# Fitting a minibinder to a GntR regulator's strand edge and tail

An exposed strand offers a binder backbone hydrogen bonds, but water can make those too. The chemical problem is to pair with that strand while also covering the greasy side chains beside it and accommodating the charges around the rim. The site here, on a GntR-family transcriptional regulator from Streptosporangiaceae, brings together a strand edge, a helix and a C-terminal tail.

Target sequence: MGRRDTAAQAALHGLRALLQEKFQPGDRLPTEQDLSEMLDVSRGTVREALGVLAIEGAVIRRWGVGTFVAGSHDLAPLSMSKILAYRDRIQMAGHTAELVTSSCDTVPSPPAAAEALGLPPRAPVWQVTRIFSVDDVRAAYMRDYVPLKIGTDEIDPSPMLGIDTDLFTFLDRVALRPVAQVITDLEAVLASDQGADALRVPVGSPLARTLQTVFGHGDVPLAYGVTLHRTDIVRIRIAR

Starting binder, 80 residues: MTNEERAAAIVDEALEKFEESGANEITLDLDDFDDLDDDELYDILFAAGVVIAYTLLMQGKSGLVTLEYNRKTIILTIRH

Backbone model:
């Protein structure tokens, strides 16, 4: 048990050293078998360590092709709260960002949205659905729930159907309800049927899910958002 | 320190505290990030949260990473 953890830590350390000293961005790494021999650990240990590096954004696994050092042509890390700034960064990197699906409908509030927004069960809410793509590959599936009214003001989130108006911009500039606090729950999940269909990935694919509650002044809930992120398309990155 | 290195430091501190004592909350001082705008700070926190969440999943654990931002402090919590 402790010996296995030590082997995995040693493999990870060895791989990081190799990435820093021996390889350039874009390079193909040796096979798992070769790395196993180089680092004197099992292939399973190498695979586990490569998994950690892929999660951290240091390598990119291309199934059937190999594992590659993450390069400078990879997309920059993403802020989903300000999709306009994200679009600009993607386009400056030479890629195309689009909203491939957007809709704005009144629906009975799901239980989590009703609770977050302080609404009666199944009270009507706006559901703004947006699917974001990079170079025709679906990267994020966003559903934002907005109350029909905040105080006495009726709310119409339809400006969010354009790529130029994200949730925070809408709340601040259109609804005139500046954001004061945000609570975001983040979890690694396996894609369900609905998420898999929306993002065009196999059921069971790993995704990052965010559950975000947005509050205005006086702790007034303004919105509840559920987003599924493909972190292999819009990569996150940490560095050691 | 780069933003990617800052994110890594957050991951390491949070996971170490979780492993050592079951303590699973870290409070970040916004003054340590006063060179960043809100978008850059959110990007660091999102990256750290994603890595923590996937690390827990790979270990066979389930965990919810909660980020609370109130313009003065940031609290990162890992819960089962």
């Amino acid at each position: 048990m402790g010996r296995r953890d030590t082997a995995a830590q040693a493999a990870l350390h060895g791989l990081r050293a190799l990435l820093q000293e021996k390889f350039q961005p874009g390079d193909r790494l040796p096979t798992e078998q070769d790395l196993s021999e180089m680092l004197d650990v099992s292939r399973g240990t190498v695979r586990e360590a490569l998994g950690v590096l892929a999660i951290e954004g240091a390598v990119i696994r291309r199934w059937g092709v190999g594992t590659f050092v993450a390069g400078s042509h990879d997309l920059a890390p993403l802020s989903m709260s300000k999709i306009l700034a994200y679009r600009d960064r993607i386009q400056m990197a030479g890629h195309t960002a689009e909203l491939v699906t957007s809709s704005c409908d009144t629906v009975p509030s799901p239980p989590a949205a009703a609770e977050a927004l302080g609404l009666p069960p199944r009270a009507p809410v706006w559901q703004v659905t947006r699917i974001f793509s990079v170079d025709d590959v679906r990267a994020a599936y966003m559903r934002d729930y907005v109350p029909l009214k905040i105080g006495t003001d009726e709310i119409d989130p339809s400006p969010m159907l354009g790529i130029d108006t994200d949730l925070f911009t809408f709340l601040d500039r259109v609804a005139l309800r500046p954001v004061a606090q945000v609570i975001t729950d983040l979890e690694a999940v396996l894609a369900s049927d609905q998420g898999a269909d929306a993002l065009r990935v196999p059921v069971g694919s790993p995704l990052a899910r965010t559950l975000q509650t947005v509050f205005g002044h006086g702790d007034v809930p303004l919105a509840y958002g559920v987003t599924l992120h493909r972190t292999d398309i819009v990569r996150i990155r940490i560095a050691r | 320190m780069t933003n990617e290195e800052r994110a890594a430091a957050i991951v390491d501190e949070a996971l170490e505290k979780f492993e050592e004592s079951g303590a699973n909350e870290i409070t970040l001082d916004l003054d340590d990030f006063d060179d960043l705008d809100d978008d850059e700070l959110y990007d660091i926190l999102f990256a750290a949260g994603v890595v923590i969440a996937y690390t827990l999943l790979m270990q066979g654990k389930s965990g919810l990473v909660t980020l609370e931002y109130n313009r003065k402090t940031i609290i990162l919590t890992i819960r089962h």

The binder's first helix lies against the target's tail, Arg237 to Arg240. Its second helix covers a largely nonpolar surface that includes the target's Ile55, Leu186, Ala188 and Ile236, and its second strand pairs with the target's Thr184 and Leu186.

All structures and binding effects here come from computer modelling, with nothing measured. Each mutant is built from and compared with the current lead, initially the starting design.

## V51M/Y54M

Both substitutions are in the binder's second helix. Val51 touches the target's Ile55, Glu56 and Ile238. Tyr54 rests against Ile55, Ala188 and Leu207 and hydrogen-bonds to Thr231 and the Ala208 backbone.

According to the prediction, this mutant binds far worse than the current lead. The model cannot place it reliably. Flexible methionines may be poor replacements for a compact branch and a flat ring, though either change could be responsible.

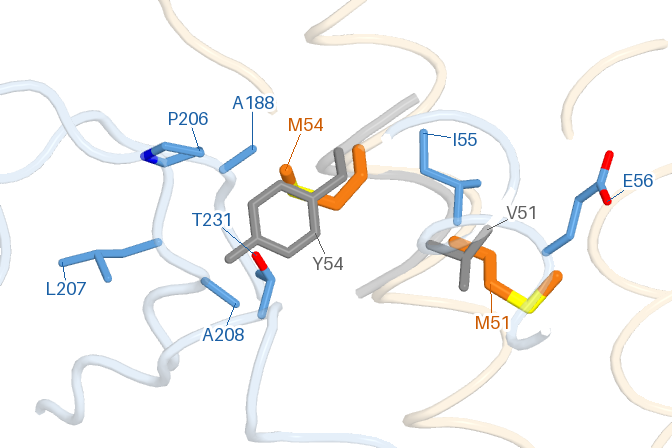
V51M/Y54M near the target's Ile55, Glu56 and Ala208, with old side chains in gray, new ones in orange and target residues in blue. These views use one predicted model apiece and draw its polar contacts as dashes; the discussion ignores those that don't recur across predictions.

## E4R

Glu4, in the binder's first helix, lies along the target's Arg237, Ile238 and Ala239, forming a backbone hydrogen bond with Ala239.

My read on E4R is a large loss in predicted affinity. Arg4 leaves the tail for a salt bridge with the target's Asp74, and the binder's Asp12 loses its bridge to Arg240. A negative charge plausibly helps seat this helix against an arginine-bearing tail.

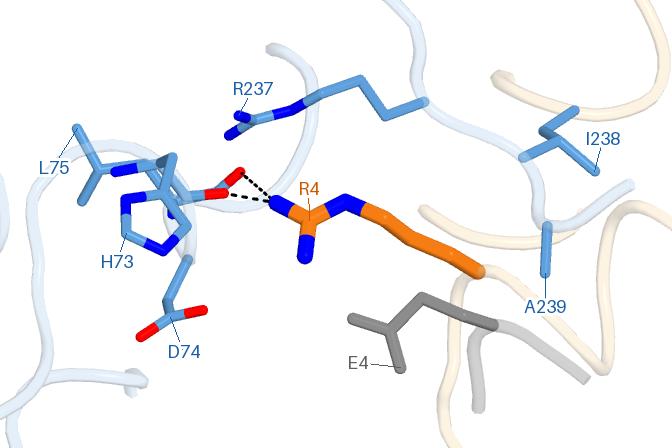
E4R with the target's Asp74 and Arg237 to Ala239.

## Y54F/L64V

Y54F removes the hydroxyl from the binder ring that sits by the target's Ile55 and Ala208. L64V shortens a binder strand residue that touches the target's Asp185 and Glu187.

Given this pair, the binder is predicted to bind better than the current lead. Phe54 gives up tyrosine's hydrogen bonds but contacts Ile55, Ala188 and Pro206 through Ala208, while Val64 keeps Asp185. The ring alone seems sufficient for this mostly nonpolar pocket, although the gain cannot be assigned to either substitution. Both carry forward in the new lead.

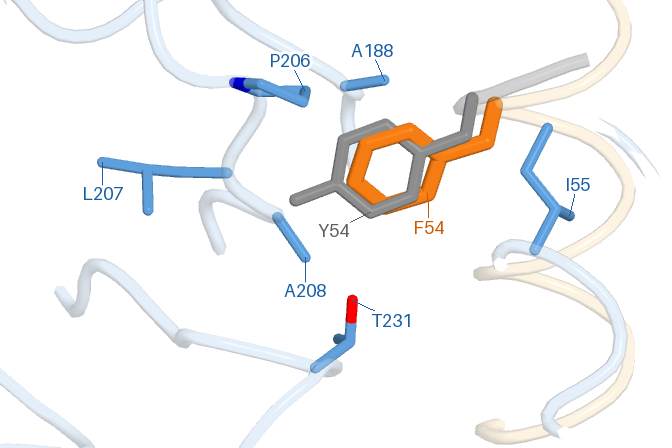
Y54F among the target's Ile55, Ala188, Pro206 to Ala208 and Thr231.

## D12N

The binder's Asp12, in the first helix, forms a salt bridge with the target's last residue, Arg240. Asparagine is similar in shape but neutral.

The prediction has D12N binding far more weakly than the current lead. Asn12 finds no lasting partner, and the binder's Glu4 also loses its backbone bond to the tail. The charge pair probably holds the tail alongside the whole helix.

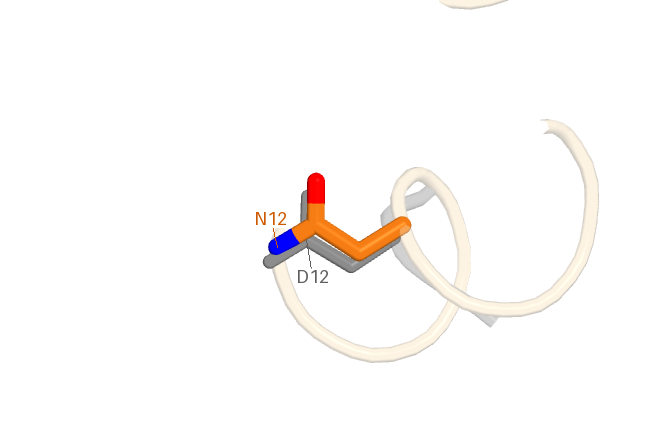
D12N, with the old binder laid onto the new pose and no target residue near enough to draw.

## A7V

Ala7, on the same binder helix, meets the target's Ile238 with its methyl group.

I read A7V as a steep drop in computed affinity. The binder shifts, Val7 has no persistent target contact, and its neighbor Glu4 lets go of Ile238 and Ala239. There may be no room for a branched side chain here, and valine is also less comfortable in a helix.

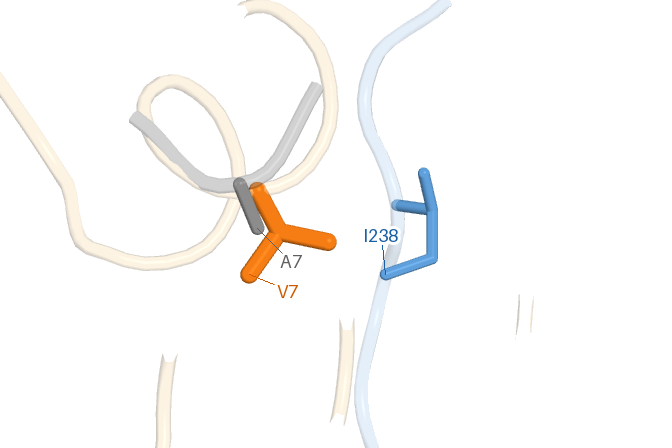
A7V and the target's Ile238, with the old binder laid onto the new pose.

## D12Y/F54Y

D12Y replaces the binder's partner for the target's Arg240 with a neutral ring. F54Y restores the hydroxyl in the pocket by the target's Ile55 and Ala208.

With these substitutions, the binder is expected to bind much worse. No dependable complex emerges. I suspect position 12, since removing its charge was already costly and the starting design accommodates Tyr54, but this mutant does not separate them.

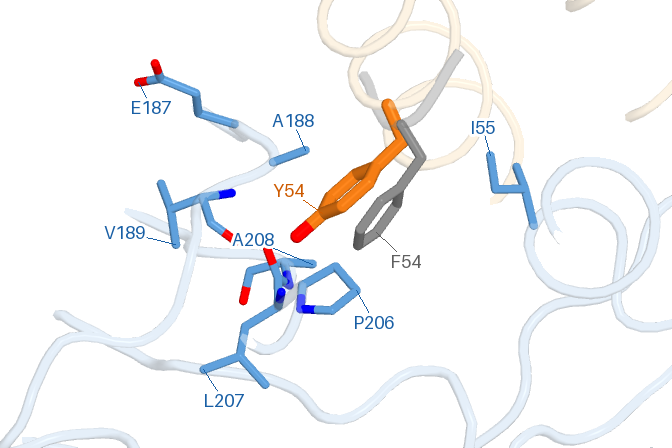
F54Y near the target's Ile55, Ala188 and Ala208, with the mutant laid onto the earlier design's pose.

## L41V/D43E/E68N

In the binder's second helix, Leu41 makes no regular target contact and Asp43 forms a salt bridge with the target's Arg89. Glu68, on the binder's pairing strand, touches the target's Ile183.

According to the prediction, this mutant binds better than the current lead. Glu43 keeps the bridge and also reaches the target's Pro77, while Val41 stays off the interface. Asn68 only grazes Gln181 through Ile183, but the binder's Tyr69 and Asn70 gain contacts with Thr184 and Gln181. Longer reach or a better-seated strand end could explain the gain. All three substitutions join the lead.

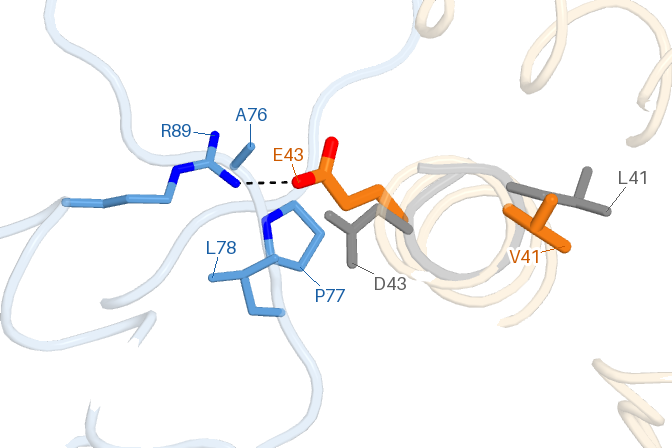
D43E and L41V with the target's Ala76 to Leu78 and Arg89.

## D12L/G49A/V50A

This mutant replaces the binder's Asp12, partner of the target's Arg240, and alters two second-helix residues. Gly49 only brushes the target's Leu186, whereas Val50 nestles against Leu186, Thr231 and Ile236.

My read is that predicted affinity falls sharply. The binder shifts: Leu12 touches Ile238 and Ala49 meets Leu186, but Ala50 keeps only a glancing contact. Losing the charge and hollowing out the nonpolar center could both contribute.

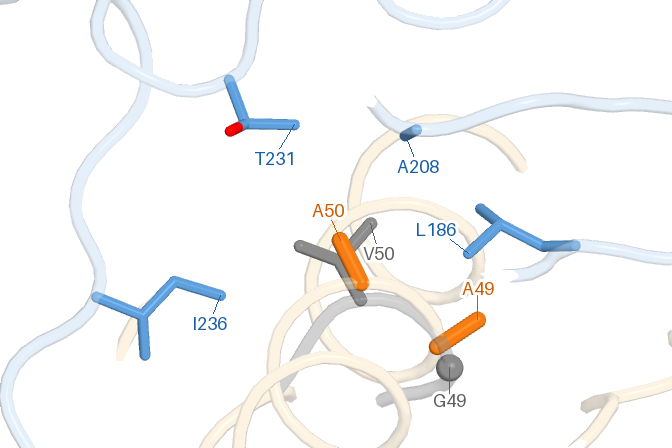
V50A and G49A with the target's Leu186, Ala208, Thr231 and Ile236.

## E4I

The binder's Glu4, which lies along the target's Arg237 to Ala239, becomes a branched, nonpolar isoleucine.

Given E4I, the binder is predicted to bind far worse. In a shifted pose, Ile4 touches the target's Val52, Ile55, Glu56 and Ile238, while the binder's Glu5, Ala7 and Ala8 lose their tail contacts. The new greasy contacts apparently cannot make up for displacing the helix.

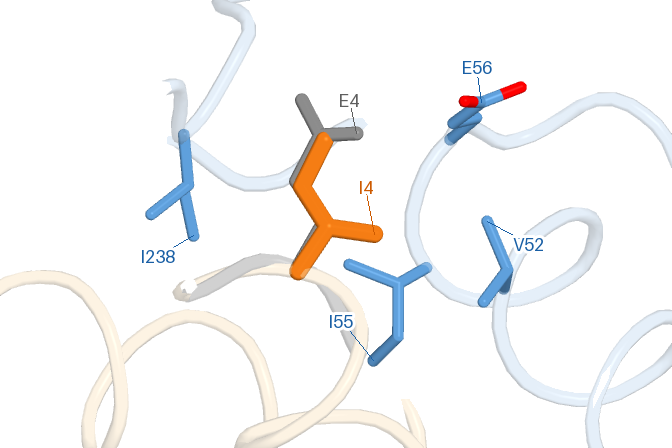
E4I near the target's Val52, Ile55, Glu56 and Ile238, with the old binder laid onto the new pose.

## A8L/A47S/V65D

The binder's Ala8 touches the target's Ile238, and Ala47 touches Ile236. Val65, in the binder's strand, shares a backbone hydrogen bond with the target's Leu186.

The prediction puts this mutant's binding far below the current lead's. Its position on the target is too uncertain to interpret. Leucine may crowd the tail, serine adds polarity beside a nonpolar residue, and aspartate tends to destabilize strands, so any of them could matter.

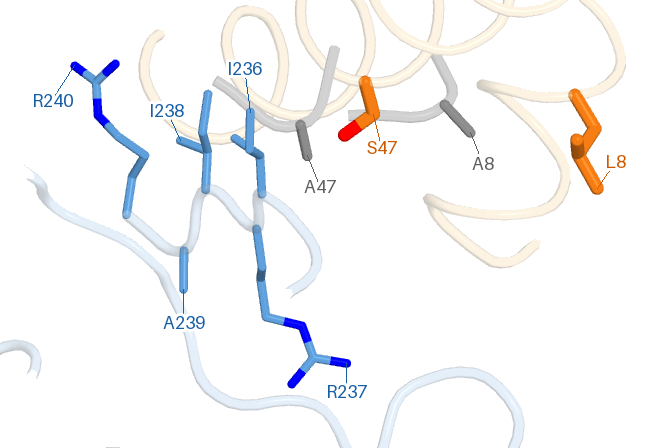
A47S and A8L beside the target's Ile236 to Arg240.

## I78G

Ile78 sits in the binder's third strand and has no sustained contact with the target. Glycine removes its side chain.

Here I read a gain in predicted affinity. Gly78 also stays clear of the target. The target's Glu187 gains a contact with the binder's Val64 but loses a hydrogen bond to Ser62 and a salt bridge to Arg79. These contacts do not explain the improvement, which may be indirect. I78G is carried into the lead.

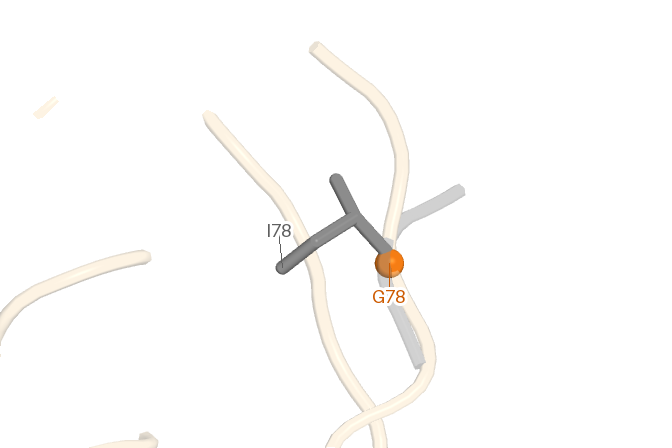
I78G, with no target residue near enough to draw.

## V50W

The binder's Val50 sits among the target's Leu186, Thr231 and Ile236. Tryptophan is also hydrophobic, but much larger.

If the binder is given V50W, it is expected to bind much more weakly. The model finds no convincing way to dock it. The space probably fits valine closely, leaving no room for a double ring.

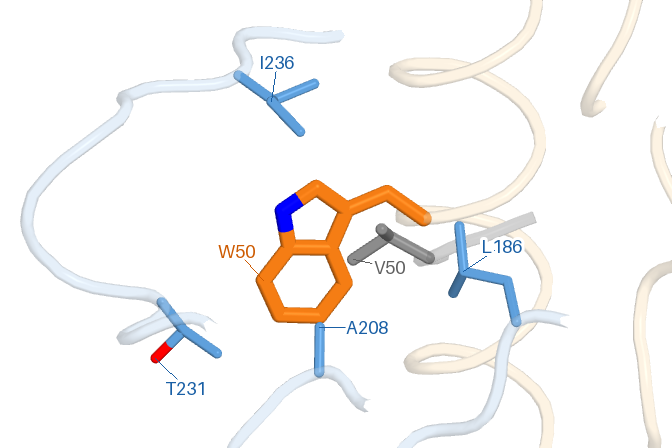
V50W with the target's Leu186, Ala208, Thr231 and Ile236.

## A47I/V51F

Both substitutions enlarge residues on the binder's second helix. Ala47 touches the target's Ile236, and Val51 touches Glu56 and Ile238.

According to the prediction, the mutant binds far worse than the current lead. Ile47 still meets Ile236, but Phe51 settles against nothing on the target, and the binder's Ala7 and Phe46 lose Ile238 and Ile236, respectively. The combined bulk may push the tail away.

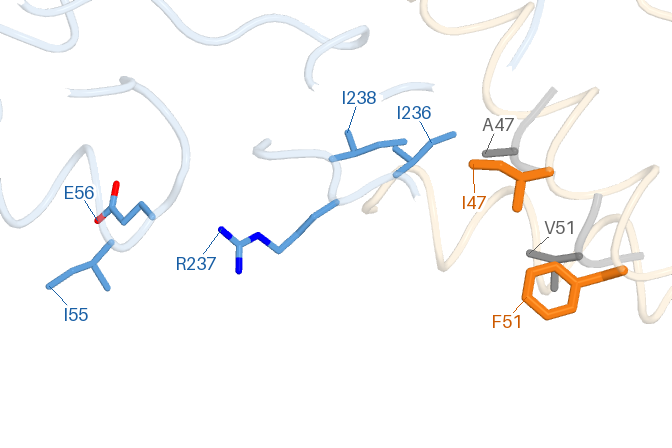
V51F and A47I with the target's Ile55, Glu56 and Ile236 to Ile238.

## E4I with Gly78

E4I returns in a lead that now carries Gly78. The binder's Glu4 still lies along the target's Arg237 to Ala239.

My read is a heavy loss of modelled affinity. The pose shifts, Ile4 has no stable partner this time, and the binder's Asp12 loses its bridge to Arg240. Arginine and isoleucine could both make a backbone hydrogen bond in principle, so glutamate's side chain seems to be what positions it.

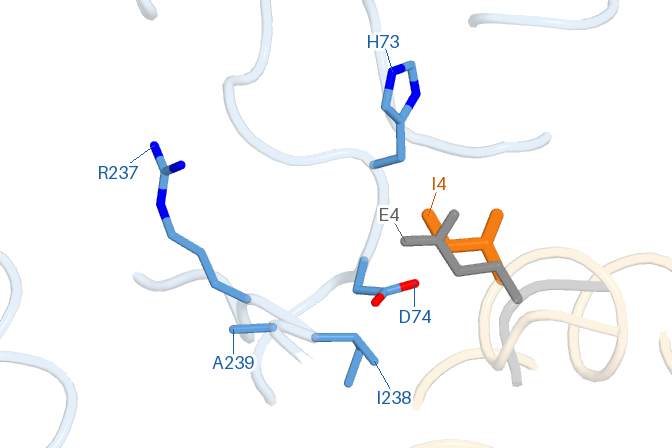
E4I with the target's His73, Asp74 and Arg237 to Ala239.

## A53Y

Ala53, on the binder's second helix, faces the target's strand at Glu187 and Ala188.

With A53Y, the binder is predicted to bind far less well. The modelling yields no trustworthy arrangement. The helix presumably passes so close to the strand that a ring cannot fit between them.

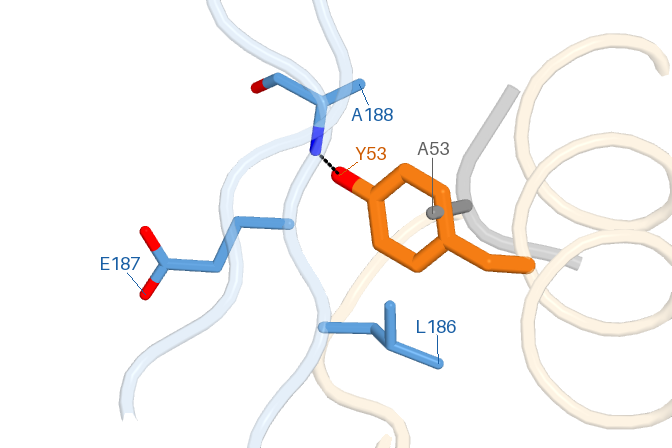
A53Y beside the target's Leu186, Glu187 and Ala188.

## F54Y

The binder's Phe54 contacts the target's Ile55, Ala188 and Pro206 through Ala208. This time the hydroxyl is restored alone.

The prediction has F54Y binding about as well as the current lead, which stays unchanged. Tyr54 occupies the same pocket and hydrogen-bonds to the backbone of Pro206 through Ala208. Those bonds may only repay the cost of taking the hydroxyl out of water. This also cautions against crediting Phe54 for the earlier Y54F/L64V gain.

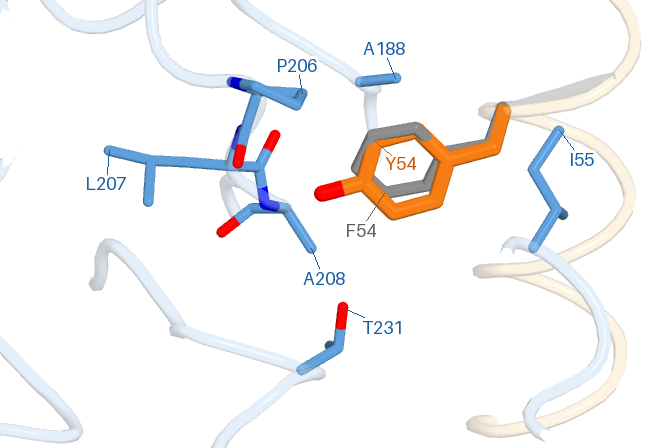
F54Y among the target's Ile55, Ala188, Pro206 to Ala208 and Thr231.

## What the predictions favor

The best design carries L41V, D43E, Y54F, L64V, E68N and I78G. It is predicted to bind far better than the starting design, with a confidently modelled interface.

Final sequence: MTNEERAAAIVDEALEKFEESGANEITLDLDDFDDLDDDEVYEILFAAGVVIAFTLLMQGKSGVVTLNYNRKTIILTGRH

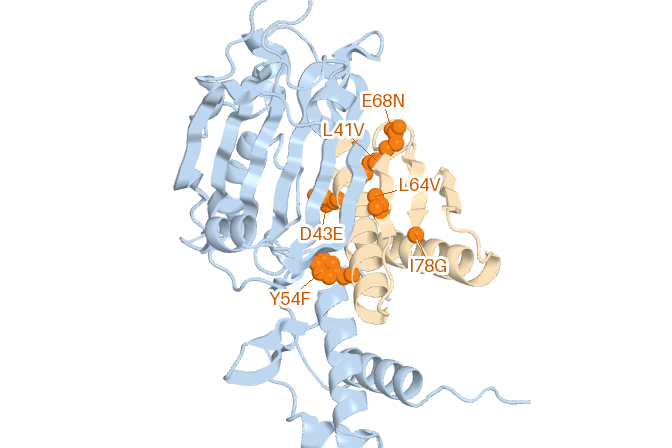
The final complex, with the target in pale blue, the binder in pale orange and side chains that differ from the start as orange spheres.

Along the target's tail, the predictions favor acidic binder residues at 4 and 12, with alanine at 7 against Ile238. Neighboring Ala8 and Ala47 also fit closely, though they were only changed in combinations.

At the center, they favor compact nonpolar side chains: Val50 by the target's Leu186, Val51 by Ile238 and Ala53 by Ala188. Binder position 54 suits an aromatic ring, either phenylalanine or tyrosine. The binder's Phe46, Leu57 and Met58 complete this face but were never varied.

At the edges, the best design pairs Val65 and Leu67 with the target's strand backbone, hydrogen-bonds Asn68 to the target's Gln181, and sets Asp39 and Glu43 against the target's Lys82 and Arg89.

The predictions argue against removing the negative charges beside the tail and against enlarging the small residues at binder positions 7, 50 and 53, where a close fit appears to count for more than extra hydrophobic bulk.